# Side-chain changes in a minibinder against a Bacteroidales flavodoxin

The starting design was a helical minibinder of 75 residues, set against a helix and neighbouring loops of its target, a flavodoxin from Bacteroidales. All structures and effects on binding described here came from computation, not experiment.

Target sequence: MNKTAIIYTSKHGTTEKVARLVAQKSEGKIALMSLEQNSNNDIDTFDIIILGTPIYAGTPRKAMTNFCKMNQEKLLEKTIGLFICGMEPGLDIRNKQIINAYSEPLRQHARTATFLGGEFLFDEMNFFERLIVKKISKATSSISSIEYSAIEKFAKEIKI

Starting design: MSIIEELKEEVRQGDLSEEDKERYLRMLDVLEEVVEASGADEARLSNALMFAAMVVDEVVDEEELREALREFLRQ

The predicted pose of the binder on its target:
């Protein structure tokens, strides 16, 4: 039986929600491991590792970048799936964001690397974040554009 | 009024602790400094603001924010 972990970073909850949706596509038990809530993210016991990060202004979260750098050799021994979360509508820019988020060795090794959508959740933002995001996005209310069919395809491609 | 000055005024008027007001105002000052030095256009200014918003809880001090913004804007 293959042991699977989803290791993710999430600021406002959307990447965590997407990670849970991916896990729900499996009949088996999936370990959900937040980089923000765990200081010891030992991956030795897992056969399949799924990595997920949100993208803010084209940039992944530092915690994910650091985790991947520290663990690259171990990760390259595992079955790997990669995802990002964001609000970008354009496919070319989404691909650039994936390239920016994950190293070439990791992307070449992964079974799939994809964009699973995102949200603007204003109630989960502090004052500063909400002020800036509303000013820049001109959104007046929270938006969800999670790509549920992409989540299903992602889970099938990894065979979880 | 510039978008950064508009944001500073909203911070001053916000229902925030004085510590948070000072922190956010300092972050906006650093952002303004780096954006002006880089010559960023309006689109890059908007991206820099979004970047700052998303790292606000991760940076320790003004120098860490300044270096992160400089690196971001080199792209």
């Amino acid at each position: 039986m293959n042991k699977t972990a989803i290791i993710y970073t999430s600021k406002h909850g959307t990447t965590e929600k997407v990670a849970r949706l991916v896990a729900q596509k499996s009949e088996g038990k999936i370990a959900l491991m937040s980089l923000e809530q765990n200081s010891n993210n030992d991956i030795d016991t897992f056969d399949i590792i799924i990595l997920g990060t949100p993208i803010y202004a084209g940039t992944p979260r530092k915690a994910m970048t650091n985790f991947c750098k520290m663990n690259q050799e171990k990760l390259l021994e595992k079955t790997i799936g990669l995802f990002i979360c964001g609000m970008e509508p354009g496919l070319d820019i989404r691909n650039k964001q994936i390239i920016n988020a994950y190293s070439e060795p990791l992307r070449q090794h992964a079974r799939t690397a994809t964009f699973l959508g995102g949200e603007f959740l204003f109630d989960e933002m502090n004052f500063f974040e909400r002020l800036i995001v509303k000013k820049i996005s001109k959104a007046t209310s929270s938006i969800s554009s999670i790509e549920y069919s992409a989540i299903e395809k992602f889970a099938k491609e990894i065979k979880i | 009024m510039s978008i950064i000055e508009e944001l500073k005024e909203e911070v001053r008027q916000g229902d925030l602790s004085e510590e948070d007001k000072e922190r956010y105002l300092r972050m906006l000052d650093v952002l303004e400094e780096v954006v002006e030095a880089s010559g960023a256009d309006e689109a890059r200014l908007s991206n820099a603001l979004m970047f700052a918003a998303m790292v606000v809880d991760e940076v320790v001090d003004e120098e860490e924010l300044r270096e992160a913004l400089r690196e971001f804007l080199r792209q």

Binder helices 1, 2 and 3 gathered around a hydrophobic stretch of target helix comprising F127, F128, L131, I132, V133 and I136, with binder E6 and E10 forming salt bridges to target K135. Helix 3, the loop after it and helix 4 also reached the target loops bearing K11, Y56, A57 and R61. Each mutant was built on and compared with the best design so far, called the reference. All changes were in the binder.

1. E10→Y replaced a helix 1 glutamate that lay against target L131 and paired with target K135. Predicted binding was essentially unchanged, and the starting design remained the reference. The tyrosine kept the L131 contact without the salt bridge, suggesting that this ion pair was individually dispensable.

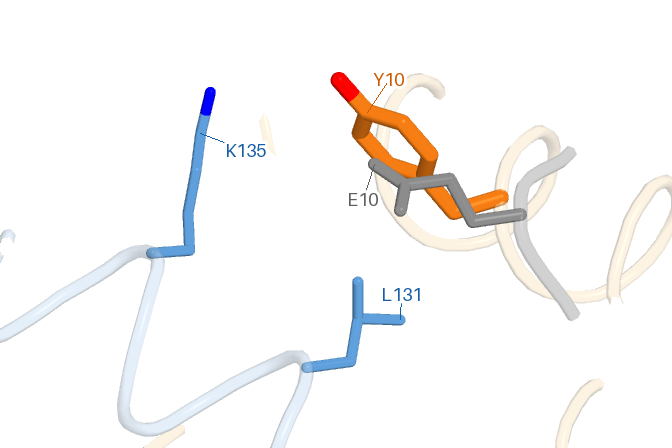
E10→Y beside target L131 and K135, with the old side chain in gray, the new one in orange and target residues in blue. Each close-up shows one of several predicted models, with close polar atoms joined by dashes; the discussion ignores those that don't recur across predictions.

2. L49→M altered a helix 3 leucine resting on target I132. Predicted affinity stayed about level, so the change was not kept. Methionine reached both I132 and I136 of the target, but losses elsewhere, including the salt bridge from binder E58 to target R61, may have offset this.

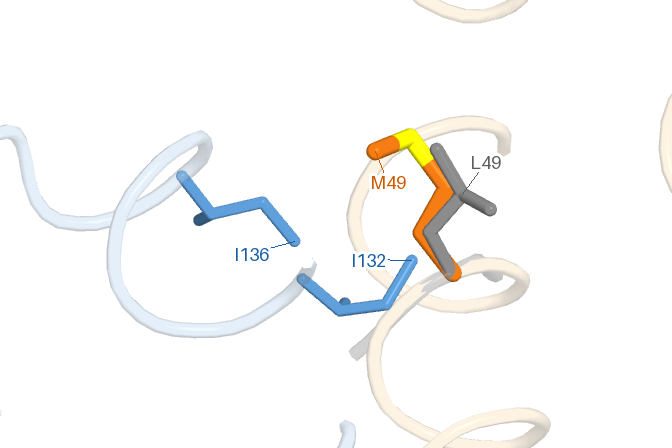
L49→M with target I132 and I136.

3. In V11→M/L16→D/F72→Q, the helix 1 valine had grazed target F127 and L131, the loop leucine had touched F127, and the helix 4 phenylalanine had met target A57. The predicted effect was neutral, and the reference stood. Methionine packed against target F127, F128 and L131, aspartate stayed on F127, and glutamine hydrogen-bonded to target T59 and the A57 backbone. The cost of desolvating polar groups may have cancelled the added packing.

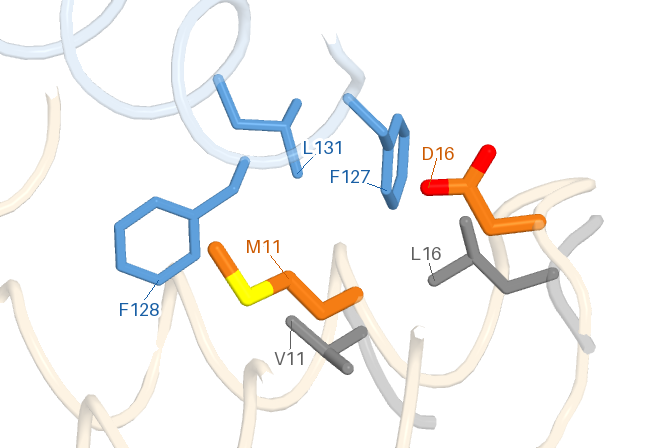
V11→M and L16→D near target F127, F128 and L131.

4. L7→I/L16→T/A52→V changed a helix 1 leucine lying across target L131, I132 and K135, the loop leucine on target F127, and a helix 3 alanine at the edge of target F128. Predicted binding was about the same, and none was retained. Isoleucine and threonine kept their predecessors' partners, while valine gained F128 as binder M27 lost it, so packing seems merely to have been redistributed.

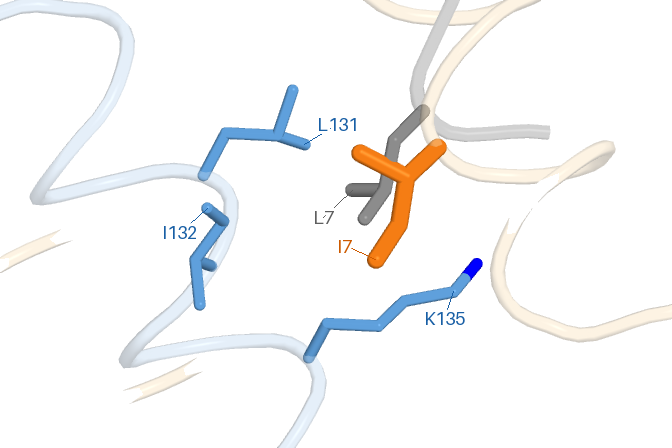
L7→I against target L131, I132 and K135.

5. I3→Y/L16→R/V56→I involved residues of helix 1, the following loop and helix 3 that touched target K135, F127 and F128, respectively. Predicted affinity was much lower, and the mutant was discarded. Tyrosine added a hydrogen bond to the K135 backbone and isoleucine stayed on F128, but arginine came close to target R130, and binder L7, M27 and S46 lost contacts. Charge repulsion and crowding were both plausible causes.

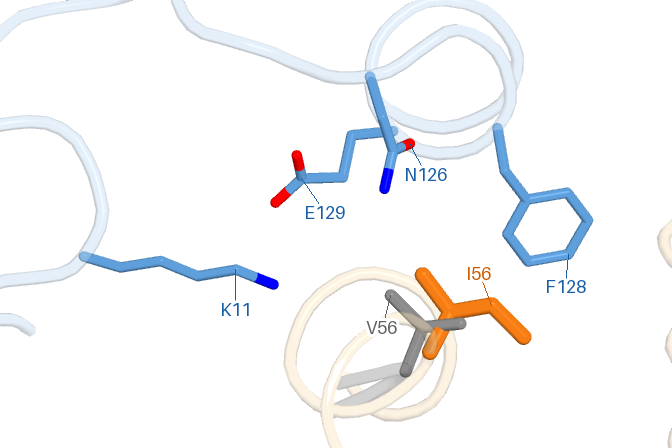
V56→I among target K11, N126, F128 and E129.

6. A53→E/E58→R replaced a helix 3 alanine tucked against target E129 and I132, and the loop glutamate paired with target R61. The predicted effect was negative, so both were dropped. The new glutamate bonded to target K11 and N126 but sat near the like-charged E129, while arginine found no stable partner. Repulsion, the lost R61 salt bridge or both probably outweighed the gains.

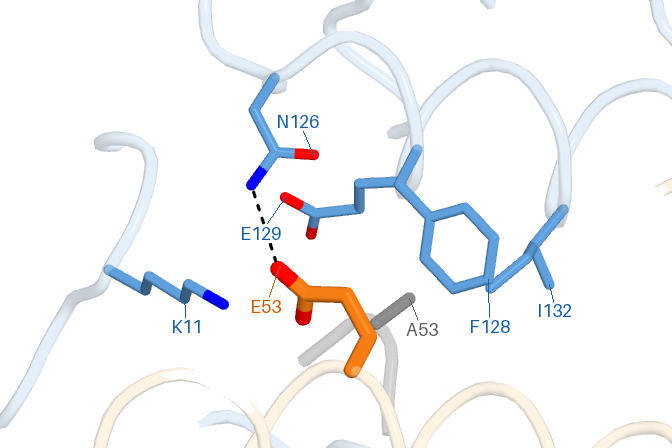
A53→E with target K11, N126, F128, E129 and I132.

7. F51→N exchanged a helix 3 phenylalanine that only brushed target A57 and T59. Predicted binding was reduced, and phenylalanine stayed. Asparagine packed against A57 and hydrogen-bonded to T59, so the contacts did not explain the loss. The ring may have supported the binder's own fold, and asparagine is a poor helix former.

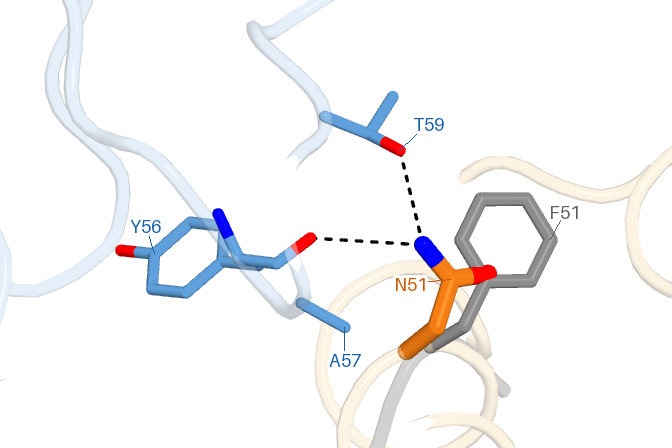
F51→N beside target Y56, A57 and T59.

8. S46→I/M50→V altered two helix 3 residues on target I136, the methionine also reaching target V133. The mutant had lower predicted affinity and was set aside. Isoleucine held on to I136, but valine left both partners and touched target A57 instead. It was probably too short, although two β-branched residues could also have strained the helix.

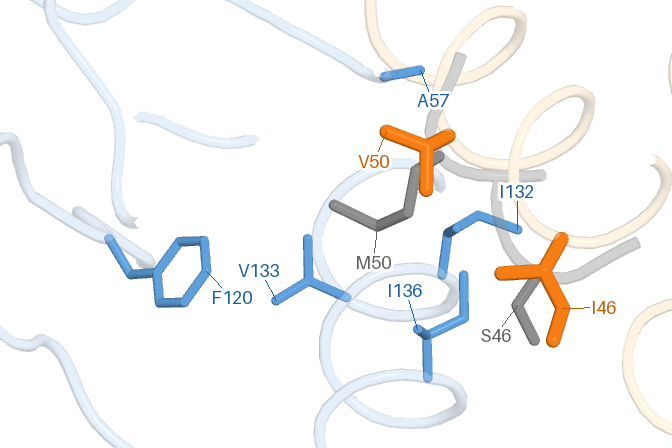
M50→V and S46→I near target A57, V133 and I136.

9. D41→G/V55→L/V56→S changed a loop aspartate with no lasting target contact and two helix 3 valines, the first skimming target K11 and the second resting on target F128. Predicted binding was improved, and this mutant became the reference. Serine kept the F128 contact and added a hydrogen bond to target N126, whereas neither glycine nor leucine engaged the target. That bond was a plausible source of the gain, but no mutant isolated it.

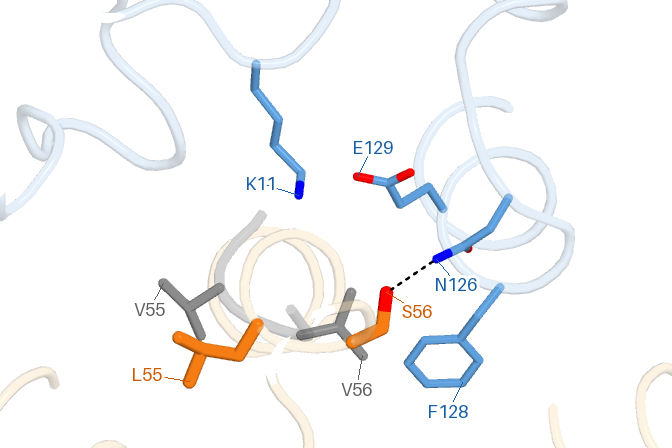
V56→S and V55→L with target K11, N126, F128 and E129.

10. G14→Y placed a ring on a loop position that had scarcely reached target F127. The predicted effect was negative, and glycine was retained. Tyrosine did pack against F127, so the cause may have lain in the loop, where glycine allows backbone angles that are costly for other residues.

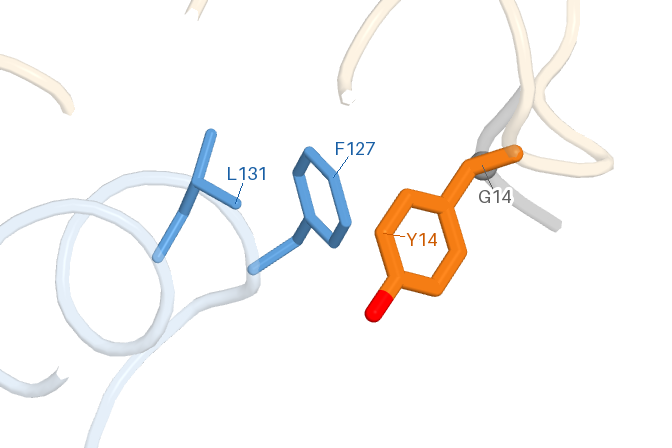
G14→Y near target F127 and L131.

11. A53→G removed the helix 3 methyl group that met target E129 and I132. Predicted affinity was higher, and the change entered the reference. Glycine made only glancing contact with target F128, E129 and I132, while binder E58 gained a salt bridge to target K11 and binder L49 left I132. Losing the methyl may have let the helix settle more comfortably, consistent with the poorer result when glutamate occupied this position in mutant 6.

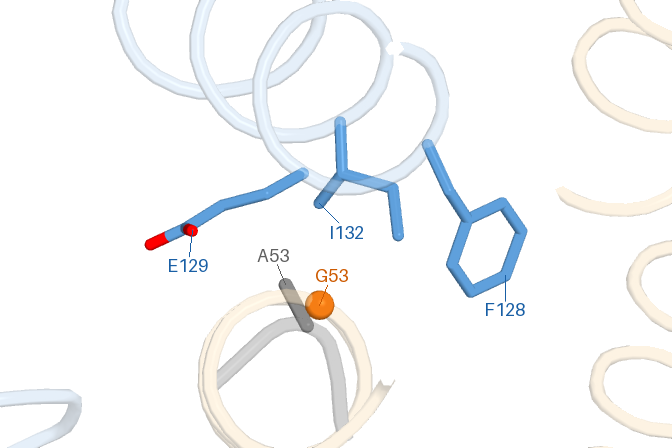
A53→G facing target F128, E129 and I132.

12. M54→Y replaced a helix 3 methionine that lay against target K11 and Y56 and made a backbone hydrogen bond to K11. With predicted binding effectively unchanged, methionine stayed. Tyrosine preserved these interactions, touched target H12 and hydrogen-bonded to target R61. The additions brought no evident benefit, perhaps because water already satisfied those polar groups.

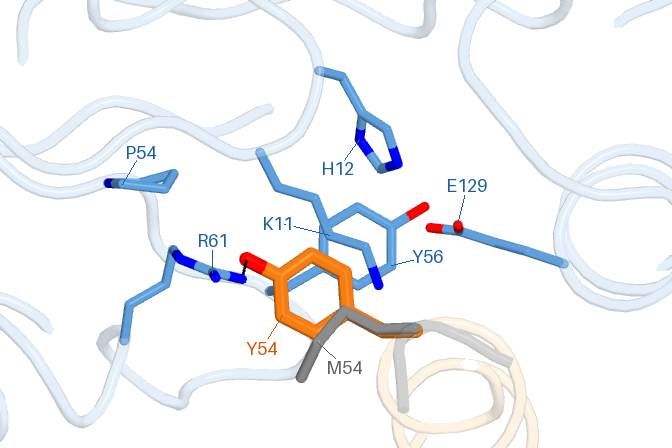
M54→Y among target K11, H12, Y56 and R61.

13. N47→L/M50→F/E58→H changed a helix 3 asparagine just within reach of target A57, the methionine on target V133 and I136, and the glutamate bridging target K11 and R61. Predicted binding was sharply reduced, and the mutant was rejected. It could not be placed reliably on the target, leaving its contacts unknown. A rigid ring in place of methionine and loss of the negative charge were likely liabilities.

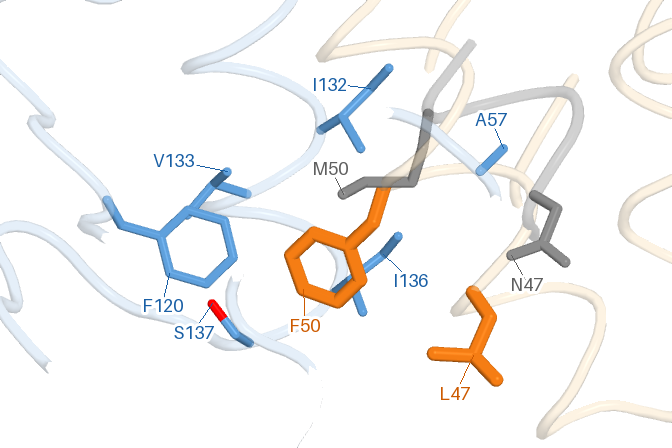
M50→F and N47→L with target A57, F120, V133 and I136.

14. V34→E introduced a charge at a helix 2 position that did not engage the target. Predicted affinity hardly moved, and the reference stood. Glutamate likewise found no target partner, which probably accounted for the indifference.

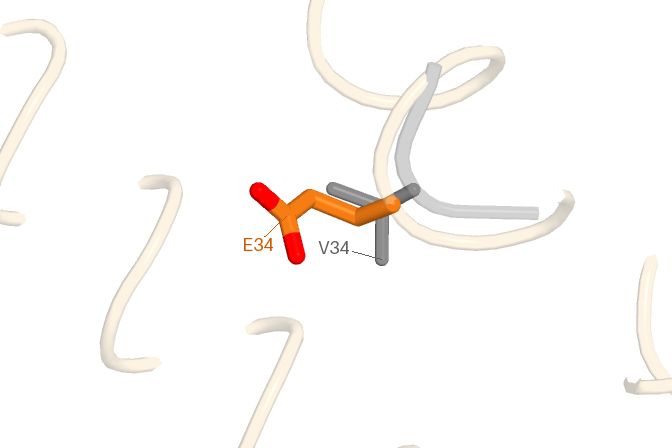
V34→E, with no target residue near enough to be drawn.

15. I4→V/S46→N combined a helix 1 position lacking stable target contact with the helix 3 serine on target I136. The predicted effect was positive, and both changes were carried forward. Valine stayed off the target and asparagine stayed on I136, so the contacts offered no explanation, and neither change could be credited alone.

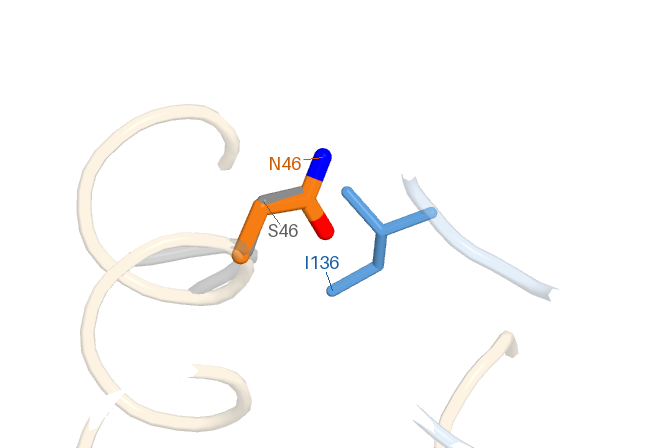
S46→N beside target I136.

16. L7→Y/Y24→W/M54→W enlarged the leucine on target L131, I132 and K135, the helix 2 tyrosine on target F127 and F128, and the methionine on target K11 and Y56. Predicted affinity was far lower, and none was kept. Binder Y7 retained its partners, W24 traded target F127 for N126, and W54 spread onto target P54, T59 and R61. Binder I3, M27 and L49 lost existing contacts, suggesting that the combined bulk disturbed the fit.

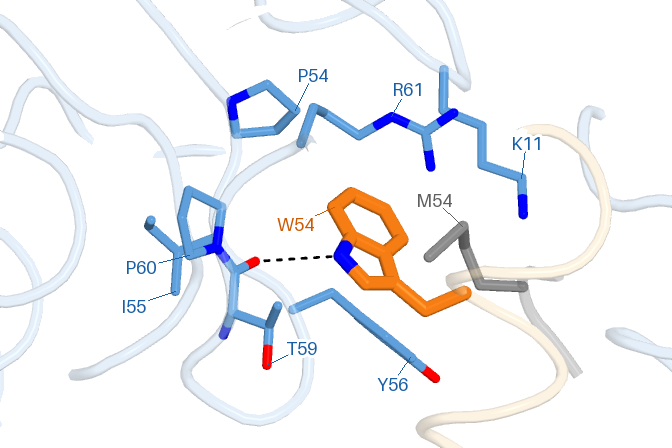
M54→W among target K11, P54, Y56, T59 and R61.

17. L7→E/Y24→F put a charge in place of the leucine spanning target L131, I132 and K135, and took the hydroxyl from the tyrosine on target F127 and F128. The predicted effect was strongly negative, leaving the reference in place. Glutamate lost I132 and paired with K135, while binder E6 and E10 lost their bridges to that lysine. Phenylalanine kept only F128. A carboxylate in a hydrophobic site seemed the likelier cause, though the changes were not separated.

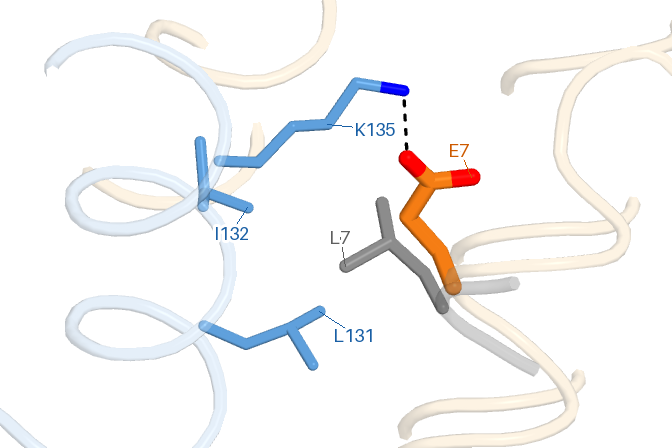
L7→E against target L131, I132 and K135.

18. L16→I/M54→F altered the loop leucine on target F127 and the methionine on target K11 and Y56. Predicted binding was reduced, and the pair was dropped. Both residues kept those contacts, and phenylalanine added target R61, so the loss had no obvious cause. Unlike the tolerated tyrosine, phenylalanine had no hydroxyl to offer R61, but isoleucine may also have contributed.

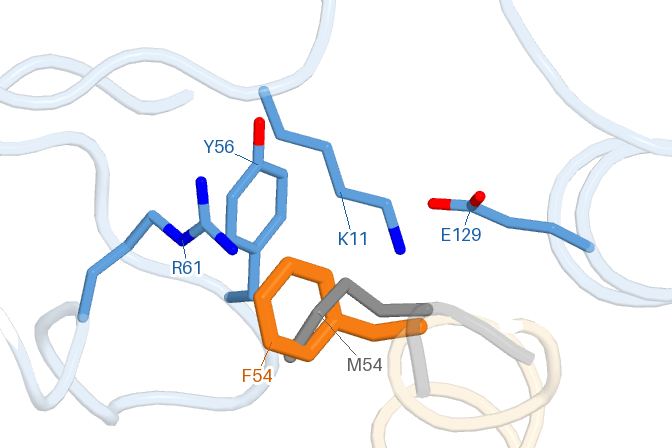
M54→F with target K11, Y56, R61 and E129.

19. V11→E/L49→K replaced the helix 1 valine bordering target F127, F128 and L131, and the helix 3 leucine on target I136. The mutant showed much lower predicted affinity and was not adopted. No dependable model of the complex emerged. Both charges would have faced hydrophobic surface, where shedding water was probably too costly.

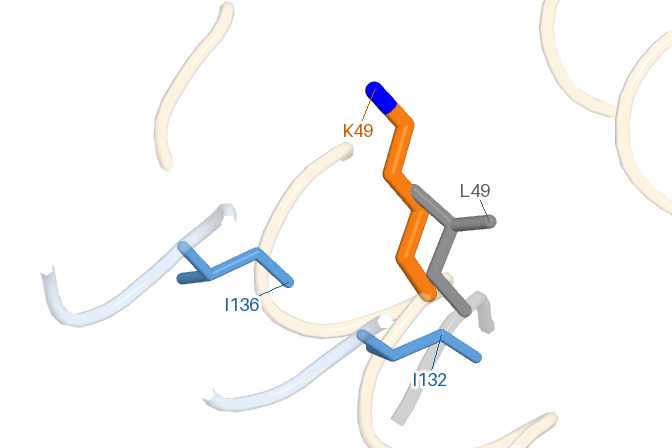
L49→K near target I132 and I136.

The best design was mutant 15, carrying I4→V/D41→G/S46→N/A53→G/V55→L/V56→S. Its interface was modelled with confidence, and its predicted binding was greatly improved over the start.

Final design: MSIVEELKEEVRQGDLSEEDKERYLRMLDVLEEVVEASGAGEARLNNALMFAGMLSDEVVDEEELREALREFLRQ

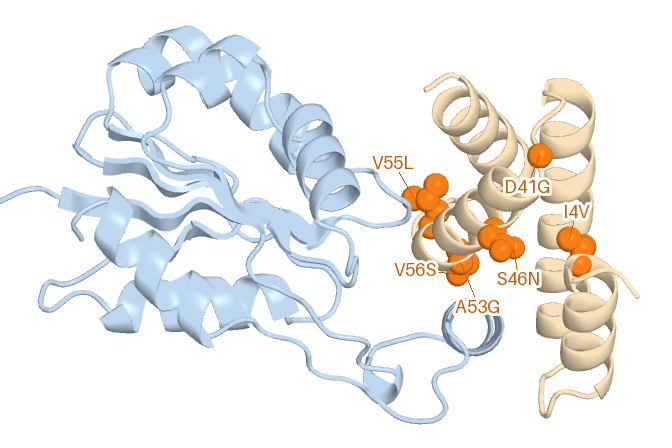
The final complex, with the target in pale blue, the binder in pale orange and side chains that differ from the start as orange spheres.

The predictions favored a largely nonpolar cover for the target helix from F127 to I136, supplied by binder L7, L16, Y24, M27, L28, L49 and M50. Positions 7 and 49 accepted similar hydrophobic residues, whereas mutants that included a charge at either fared far worse, and both mutants lacking M50 lost ground. Around this core, the preferred design set acidic residues against target bases: binder E6 and the replaceable E10 at K135, D57 at K11, and E58 at K11 and R61.

In helix 3, the predictions favored glycine at 53, phenylalanine over asparagine at 51, and methionine or tyrosine at 54, with its backbone bond to target K11. Serine at 56 and asparagine at 46 were supported only in combination with other changes. The models argued against tyrosine at loop position 14 and, less directly, against like charges near target E129 or R130 and several enlarged side chains at once. Added contacts alone were a poor guide to higher predicted affinity.